# Editing an antibody Fv against the DVL-3 DIX domain

Our target was the DIX domain of human DVL-3 (segment polarity protein dishevelled homolog).

Target sequence: MGETKIIYHLDGQETPYLVKLPLPAERVTLADFKGVLQRPSYKFFFKSMDDDFGVVKEEISDDNAKLPCFNGRVVSWLVSAE

Starting Fv, numbered sequentially along each chain: VH: QVQLQESGPGLVKPSETLSLTCTVSGFSVSSDYWHWVRQAPGKGLEWLGVILPGGETQYNTPFTSRLTISVDTSKNQFSLKLSSVTAADTAVYYCARQKYFGLDHWGQGTLVTVSS VL: EIVLTQSPDFQSVTPKEKVTITCRASQSVHRFLHWYQQKPDQSPKLLIKHATTLASGIPSRFSGSGSGTDFTLTINSLEAEDAATYYCQQGFSLPQTFGQGTKLEIK

Here is the predicted structure of the unmutated complex.
């Protein structure tokens, strides 16, 4: 059974969180991450590669979307939706 | 190993505050998701709420005005306060841990009776 | 709020038989559907997590299937100690919710 490391930053907190989902990286979706976190009042941004701008923070809102993963890690920023 | 134990008064008067503590051993209370679930006699399971890493709480809709879940990291405990109780709040109260999927560790439960 | 409806509410079954319990969610919970066993005067015990994964220490005669809205708990060869009430629970959407329970009796 594979494992995916997700490093996520919460709005207004200095130290990011590490979560290790017991799911292989090629299968991890936004739904998997949202279901583990239980933080419905946040927007989810992910470290992503854009062809024109290089590394960006990309908002993903499709629950079925696979999460971008770099060297076995997903990097995310959770931003309050207010 | 991880163990959870509920403690608190078994009898509470109507209109007062029900207060319970869950003592956690084997794991840090600050690292996982900590739930309260209750079960009225002869009834099914009712989810009350959760406290998340970082201290954010999420409550079941009927309880948003009466329920407080908090954590005490120095004692490795988390707590439930339910204000303005009635006989309908009589139940066995369980604390439970979520690491990733599901409530994988449960306390033994404690019966709280609301009676004058 | 996501409503979980279990079927049946009650079932009386003979040892060694296959038992199937279903749970239907009012909206998709993806794979965040978990199954619990509760014996009289005991705490619930996690059986199946994330729709299909057997929890630690649970016998292989228990299995789970499904995703989205339709889920099944199967006991392939029922044993006497399996007499209990079974609950499904969704952990995807807040508030988290439980099914109403399925009571199994052994004859």
């Amino acid at each position: 059974m594979g494992e995916t490391k997700i490093i996520y930053h919460l709005d207004g907190q200095e130290t990011p969180y590490l979560v290790k989902l017991p799911l292989p990286a090629e299968r991890v979706t936004l739904a998997d991450f949202k279901g583990v976190l239980q933080r419905p009042s946040y927007k989810f941004f992910f470290k992503s590669m854009d062809d024109d701008f290089g590394v960006v923070k990309e908002e993903i809102s499709d629950d079925n979307a696979k999460l971008p993963c770099f060297n076995g890690r997903v990097v995310s920023w959770l931003v309050s939706a207010e | 190993q991880v163990q959870l134990q509920e403690s608190g008064p078994g009898l509470v008067k109507p209109s007062e505050t029900l207060s319970l503590t869950c003592t956690v051993s084997g794991f840090s209370v600050s690292s996982d998701y900590w739930h309260w679930v209750r079960q009225a006699p002869g009834k099914g399971l009712e989810w009350l709420g959760v406290i998340l890493p970082g201290g954010e709480t999420q409550y079941n809709t009927p309880f948003t005005s009466r329920l407080t879940i908090s954590v005490d990291t120095s004692k490795n405990q988390f707590s439930l306060k339910l204000s303005s109780v009635t006989a309908a709040d009589t139940a066995v109260y369980y604390c439970a841990r979520q690491k990733y999927f599901g409530l994988d560790h449960w306390g033994q439960g404690t019966l709280v009776t609301v009676s004058s | 709020e996501i409503v979980l409806t279990q079927s049946p509410d009650f079932q009386s079954v003979t040892p060694k038989e296959k038992v199937t319990i279903t749970c239907r969610a009012s909206q998709s919970v993806h794979r965040f559907l978990h199954w619990y066993q509760q014996k009289p005067d005991q705490s619930p015990k996690l059986l199946i997590k994330h729709a299909t994964t057997l929890a630690s220490g649970i016998p292989s005669r228990f299995s789970g299937s499904g995703s989205g809205t339709d889920f099944t708990l199967t006991i392939n060869s029922l044993e006497a100690e399996d007499a209990a009430t079974y609950y499904c629970q969704q952990g995807f959407s807040l508030p988290q919710t439980f099914g109403q329970g399925t009571k199994l009796e052994i004859k």

Every structure and every effect on binding here was a computational prediction, not a measurement.

## The heavy-chain loops

We began in CDR-H3, where the binder with heavy Tyr100→Leu was predicted to bind far more avidly than the starting design. The tyrosine had lain along target Val19, Lys20, Leu21 and Pro22, hydrogen bonding to the Lys20 backbone. Leucine kept only Pro22 of these and reached target Val36, while heavy Gln58 gained a hydrogen bond to the target Gln38 backbone. A compact hydrophobic side chain may have let the loop settle better against the target helix. This variant became our baseline.

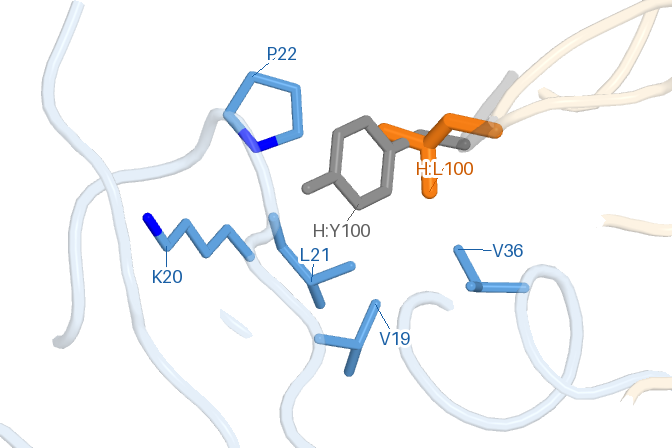
Heavy Tyr100→Leu, with the old side chain gray, the new one orange, and target Val19 to Pro22 and Val36 blue. In every panel, a dashed line is a polar contact in that particular model; only those that persist from model to model count as bonds in the text.

Scoring heavy Pro53→Gln, in CDR-H2, suggested essentially unchanged binding. Both residues hydrogen bonded to target Arg39 through their backbone, which may explain the tolerance. Glutamine added packing against target Tyr17, and heavy Tyr33 traded its bond to the target Val36 backbone for contact with target Gln38. We kept proline.

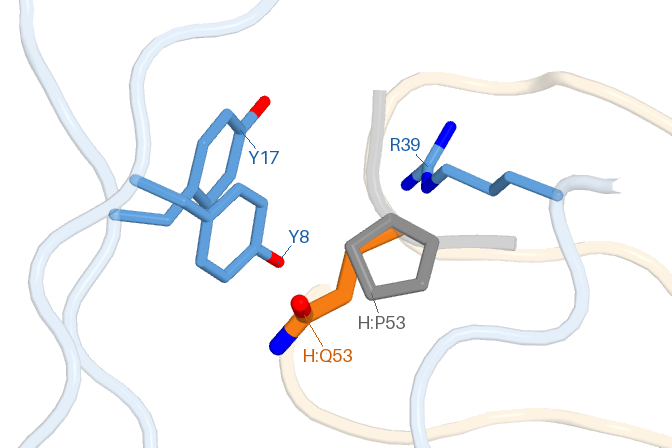
Heavy Pro53→Gln beside target Tyr8, Tyr17 and Arg39.

## CDR-L3, the target helix and the loop beyond it

The predicted effect of light Leu94→Gln on binding was negative. Leucine had rested against target Pro40, and glutamine kept that contact while adding a hydrogen bond to target Gln38. Elsewhere, though, heavy Glu56 lost a hydrogen bond to target Tyr42, and heavy Leu100 left target Pro22. The new bond apparently did not repay those losses.

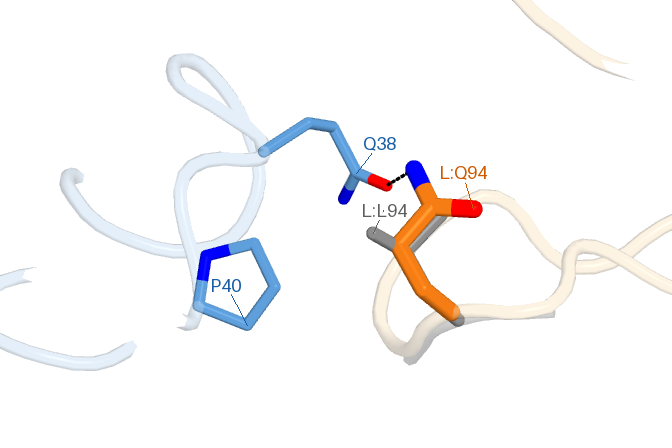
Light Leu94→Gln with target Gln38 and Pro40.

With light Leu94→Arg installed, the binder was expected to be far inferior to the baseline. Arginine still met target Pro40, but the bonds from heavy Glu56 to target Tyr42 and from the light Phe92 backbone to target Gln38 disappeared. Light Arg31 also came close to target Arg27, a like charge. A long cation probably suited this loop poorly, given that it already carried target Arg39.

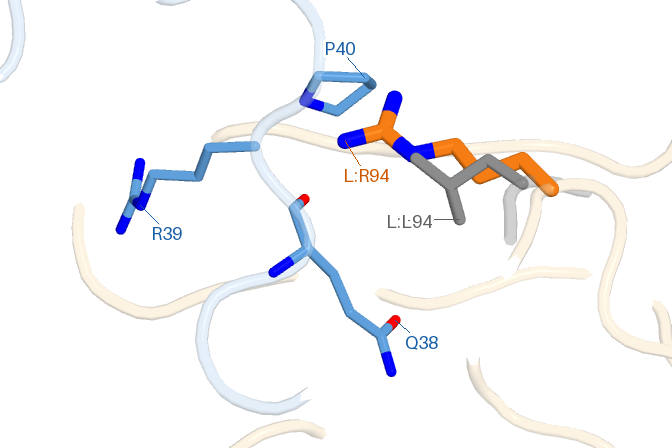
Light Leu94→Arg near target Gln38, Arg39 and Pro40.

Applied to the baseline, light Phe92→Lys was predicted to be highly detrimental. The phenylalanine had covered target Ala31 and Gly35, with its backbone bonded to target Gln38. Lysine found no lasting contact, and heavy Tyr33, Glu56 and Leu100 lost interactions too. Alanine and glycine leave a flat patch on a helix, plausibly a better seat for a ring than for a flexible, charged chain.

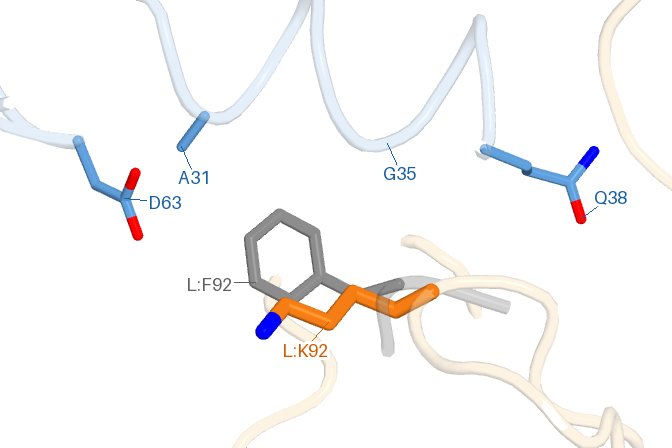
Light Phe92→Lys with target Ala31, Gly35, Gln38 and Asp63.

## Aliphatic side chains of the heavy chain

Next came heavy Leu100→Ile, and the computed outcome was no real change. Isoleucine leaned on target Leu21 instead of Pro22 and Val36. Heavy Phe101 lost target Val36 and heavy Tyr33 lost its bond to the target Leu37 backbone, while heavy Leu52 gained target Gln38. The site seemed to accept either aliphatic shape, and leucine stayed.

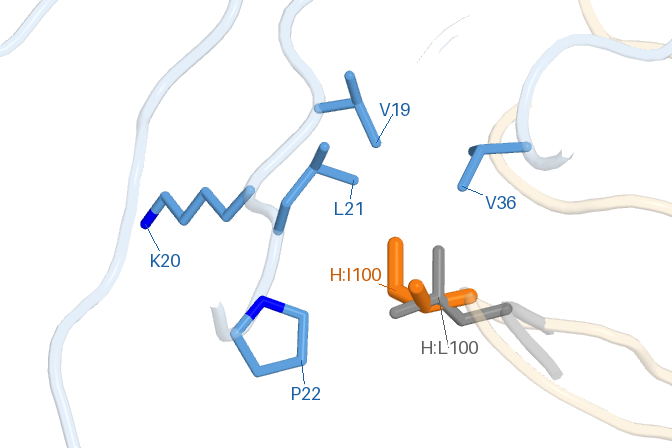
Heavy Leu100→Ile alongside target Val19 to Pro22 and Val36.

The binder with heavy Leu52→Ile, in CDR-H2, was expected to bind less avidly than the baseline. Either isomer packed against target Arg39, but with isoleucine, heavy Glu56 lost its bond to target Tyr42, and heavy Gln58 exchanged its bond to the target Gln38 backbone for contact with target Pro40. Branching nearer the backbone may have nudged these neighbours aside.

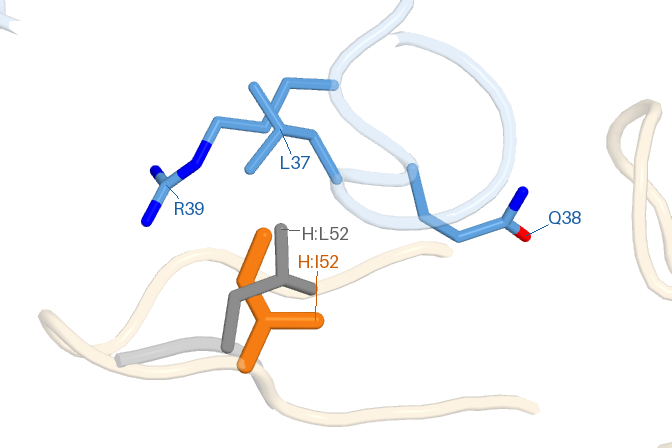
Heavy Leu52→Ile beside target Leu37, Gln38 and Arg39.

Scoring heavy Leu52→Asp suggested poorer binding. You might have expected an acid to suit target Arg39, and it did form a salt bridge. But the heavy Pro53 backbone lost its bond to that arginine, and heavy Gln58 and light Phe92 lost theirs to target Gln38. Leucine's shape seemed to support the surrounding network better than an added charge did.

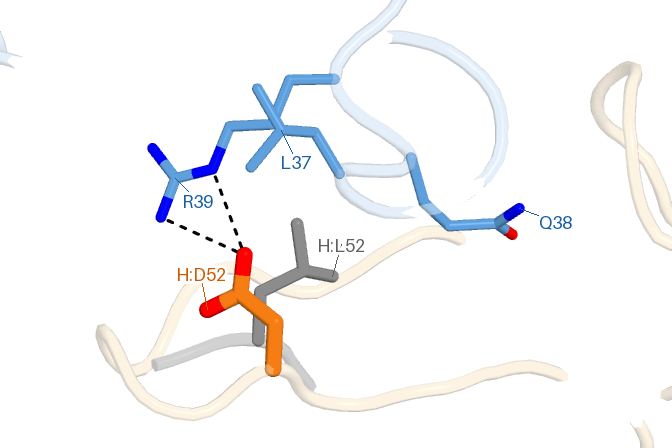
Heavy Leu52→Asp with target Leu37, Gln38 and Arg39.

## The target loop from Gln38 to Ser41

The modelled effect of heavy Gln58→Tyr, also in CDR-H2, was neutral. The hydrogen bond to the target Gln38 backbone gave way to packing against target Pro40. Aromatic rings often sit well on proline, so this may have been an even trade. The baseline kept glutamine.

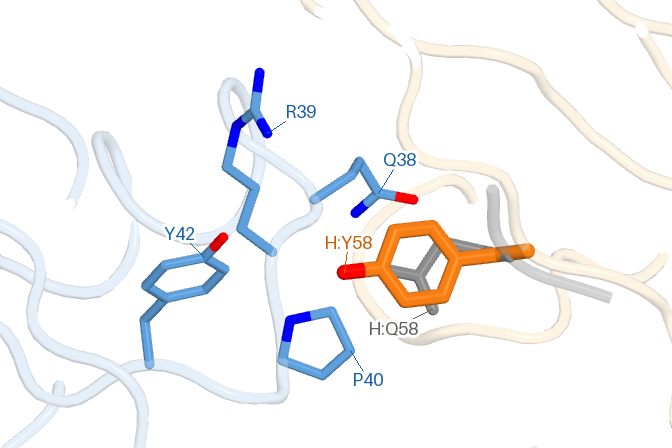
Heavy Gln58→Tyr near target Gln38, Arg39, Pro40 and Tyr42.

With light Leu94→Asn installed, we had a predicted inferior binder. The short polar side chain gave up target Pro40 and only grazed target Gln38. Heavy Gln98 gained a bond to that glutamine, but heavy Gln58 and light Gly91 lost theirs, and heavy Glu56 lost its bond to target Tyr42. Taken with the glutamine and arginine variants, this suggested that light position 94 needed nonpolar packing.

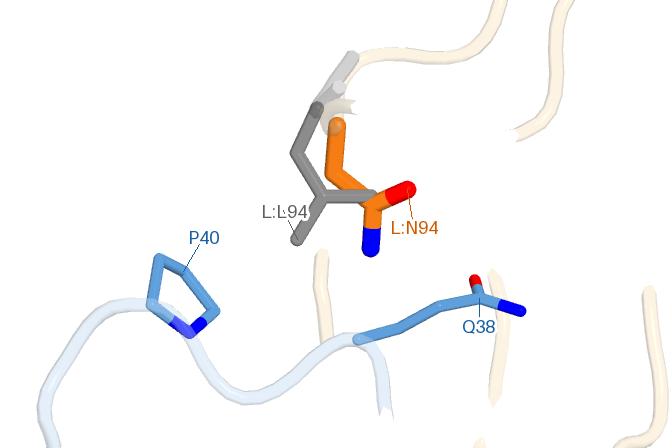
Light Leu94→Asn beside target Gln38 and Pro40.

Applied in CDR-H2, heavy Glu56→Arg was predicted to be severely detrimental to binding. Glutamate had formed a salt bridge with target Arg39 and had both packed against and bonded to target Tyr42. Arginine kept the hydrogen bond but set a positive charge beside target Arg39. Turning attraction into repulsion was the likely cost, although light Arg31 also approached target Arg27 and heavy Gln58 lost its hydrogen bond.

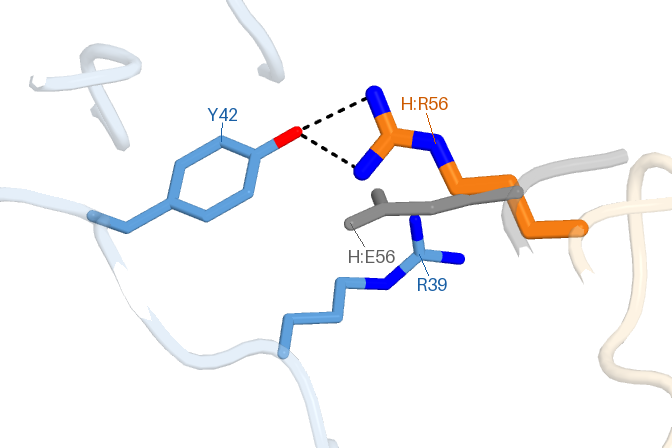
Heavy Glu56→Arg with target Arg39 and Tyr42.

## The target from Ala31 to Pro40

Back in CDR-L3, the edit was light Phe92→Asn, and the computed outcome was a steep decline. The backbone bond to target Gln38 survived, but the packing on target Ala31 and Gly35 did not. The bonds from heavy Tyr33 to target Val36 and from heavy Glu56 to target Tyr42 also went. The backbone bond alone was apparently not enough.

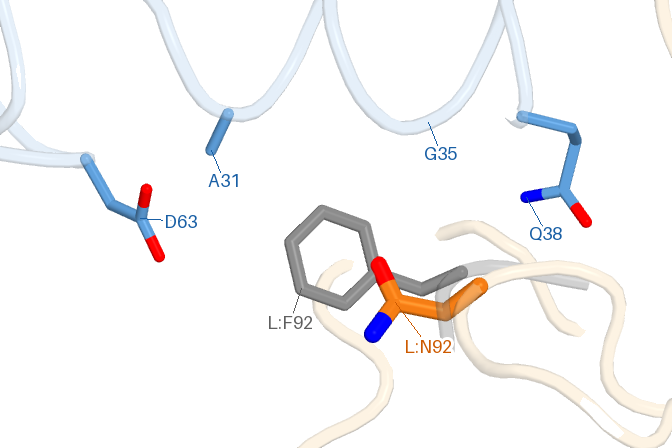
Light Phe92→Asn near target Ala31, Gly35, Gln38 and Asp63.

The binder with light Phe92→His was predicted to bind far less avidly than the baseline. Histidine held no stable contact with the target, light Hisature30 aside, and the same heavy-chain bonds broke as with asparagine. Light His30 also came away from target Ala31. A smaller, more polar ring was no substitute, which pointed to phenylalanine's size and hydrophobicity.

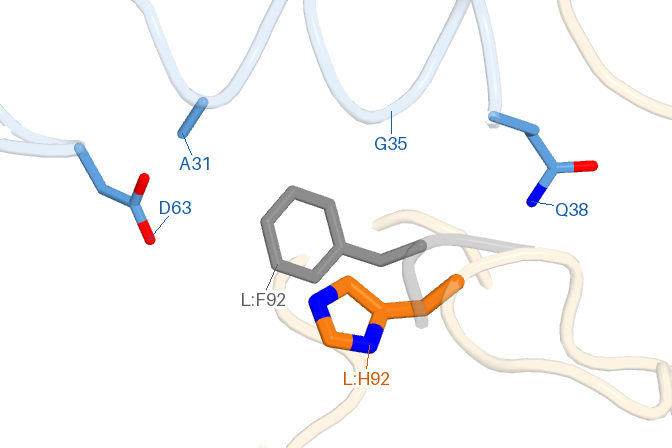
Light Phe92→His alongside target Ala31, Gly35, Gln38 and Asp63.

Scoring heavy Gln58→Met suggested weaker binding. Methionine lacked the amide that had bonded to the target Gln38 backbone, and it merely brushed target Gln38 and Pro40. Recall that tyrosine had replaced this bond with packing; methionine seemed to offer too little in return.

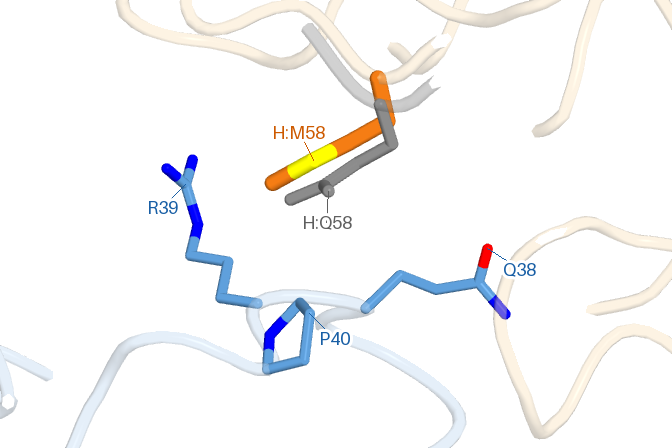
Heavy Gln58→Met beside target Gln38, Arg39 and Pro40.

The predicted effect of light Phe32→Ile, in CDR-L1, was positive. The ring had spanned target Asp32, Gly35 and Val36, whereas isoleucine touched only Gly35. Heavy Gln98 now bonded to the target Val36 backbone, heavy Tyr33 packed against that valine, and heavy Leu52 reached target Gln38. In exchange, heavy Tyr33 lost its bond to target Leu37, heavy Phe101 left target Pro22, and light Phe92 left target Gly35. Less bulk may have let the helix settle toward the heavy chain. This variant, still carrying heavy Leu100, became the baseline.

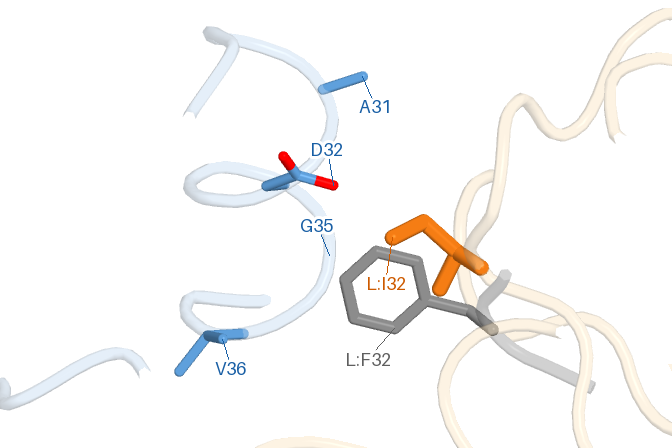
Light Phe32→Ile with target Ala31, Asp32, Gly35 and Val36.

## The glutamines of CDR-L3 and CDR-H3

With light Gln96→Asn installed, the binder was expected to be about equivalent to this new baseline. The shorter amide still bonded to target Gln38. That residue lost its bond to the light Gly91 backbone but gained one from heavy Gln98, so the changes may have cancelled out. Glutamine stayed.

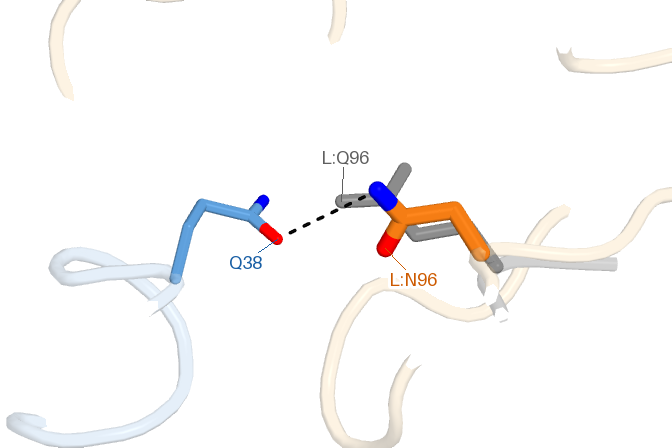
Light Gln96→Asn beside target Gln38.

Applied to the same baseline, heavy Gln98→Ile was predicted to be strongly detrimental. Isoleucine's side chain could not hydrogen bond to the target Val36 backbone, and it found no other persistent contact. Heavy Tyr33 regained its bond to target Leu37 but left target Val36, heavy Leu52 left target Gln38, and heavy Glu56 lost its bond to target Tyr42. The glutamine probably anchored the arrangement that had come with light Ile32.

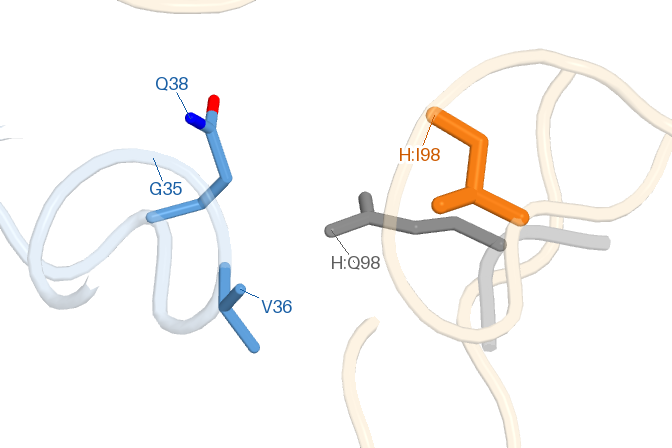
Heavy Gln98→Ile near target Gly35, Val36 and Gln38.

## The interface as a whole

The best design overall was heavy Tyr100→Leu/light Phe32→Ile. It was predicted to bind far better than the start, and its interface was modelled with confidence.

Final sequence: VH: QVQLQESGPGLVKPSETLSLTCTVSGFSVSSDYWHWVRQAPGKGLEWLGVILPGGETQYNTPFTSRLTISVDTSKNQFSLKLSSVTAADTAVYYCARQKLFGLDHWGQGTLVTVSS VL: EIVLTQSPDFQSVTPKEKVTITCRASQSVHRILHWYQQKPDQSPKLLIKHATTLASGIPSRFSGSGSGTDFTLTINSLEAEDAATYYCQQGFSLPQTFGQGTKLEIK

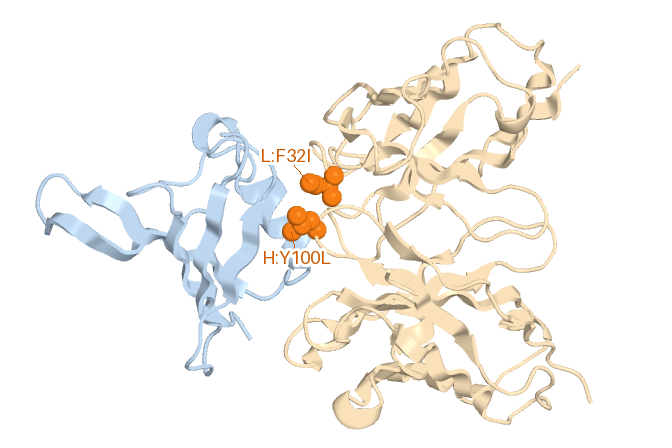
The whole final complex, with the target pale blue, the binder pale orange, and the side chains of heavy Leu100 and light Ile32 as orange spheres.

So what did this target want? Around its helix, the predictions favored aliphatic side chains over the original rings at heavy 100 and light 32. At light 92, however, they strongly favored phenylalanine, which ended up against target Ala31 and Asp63. They also favored a hydrogen-bonding glutamine at heavy 98, facing the target Val36 backbone.

Along the following target loop, they favored an acid at heavy 56 for target Arg39, leucine at heavy 52 against target Gln38 and Arg39, and leucine at light 94 on target Pro40. There was latitude for glutamine at heavy 53, tyrosine at heavy 58, isoleucine at heavy 100 and asparagine at light 96. Other contact residues, including heavy Tyr33 and Phe101, were never varied, so their preferences remained open.

The predictions argued against a positive charge at heavy 56, polar or charged replacements at light 92 and 94, isoleucine or aspartate at heavy 52, and nonpolar swaps at heavy 58 or 98 that gave up a hydrogen bond without gaining real packing.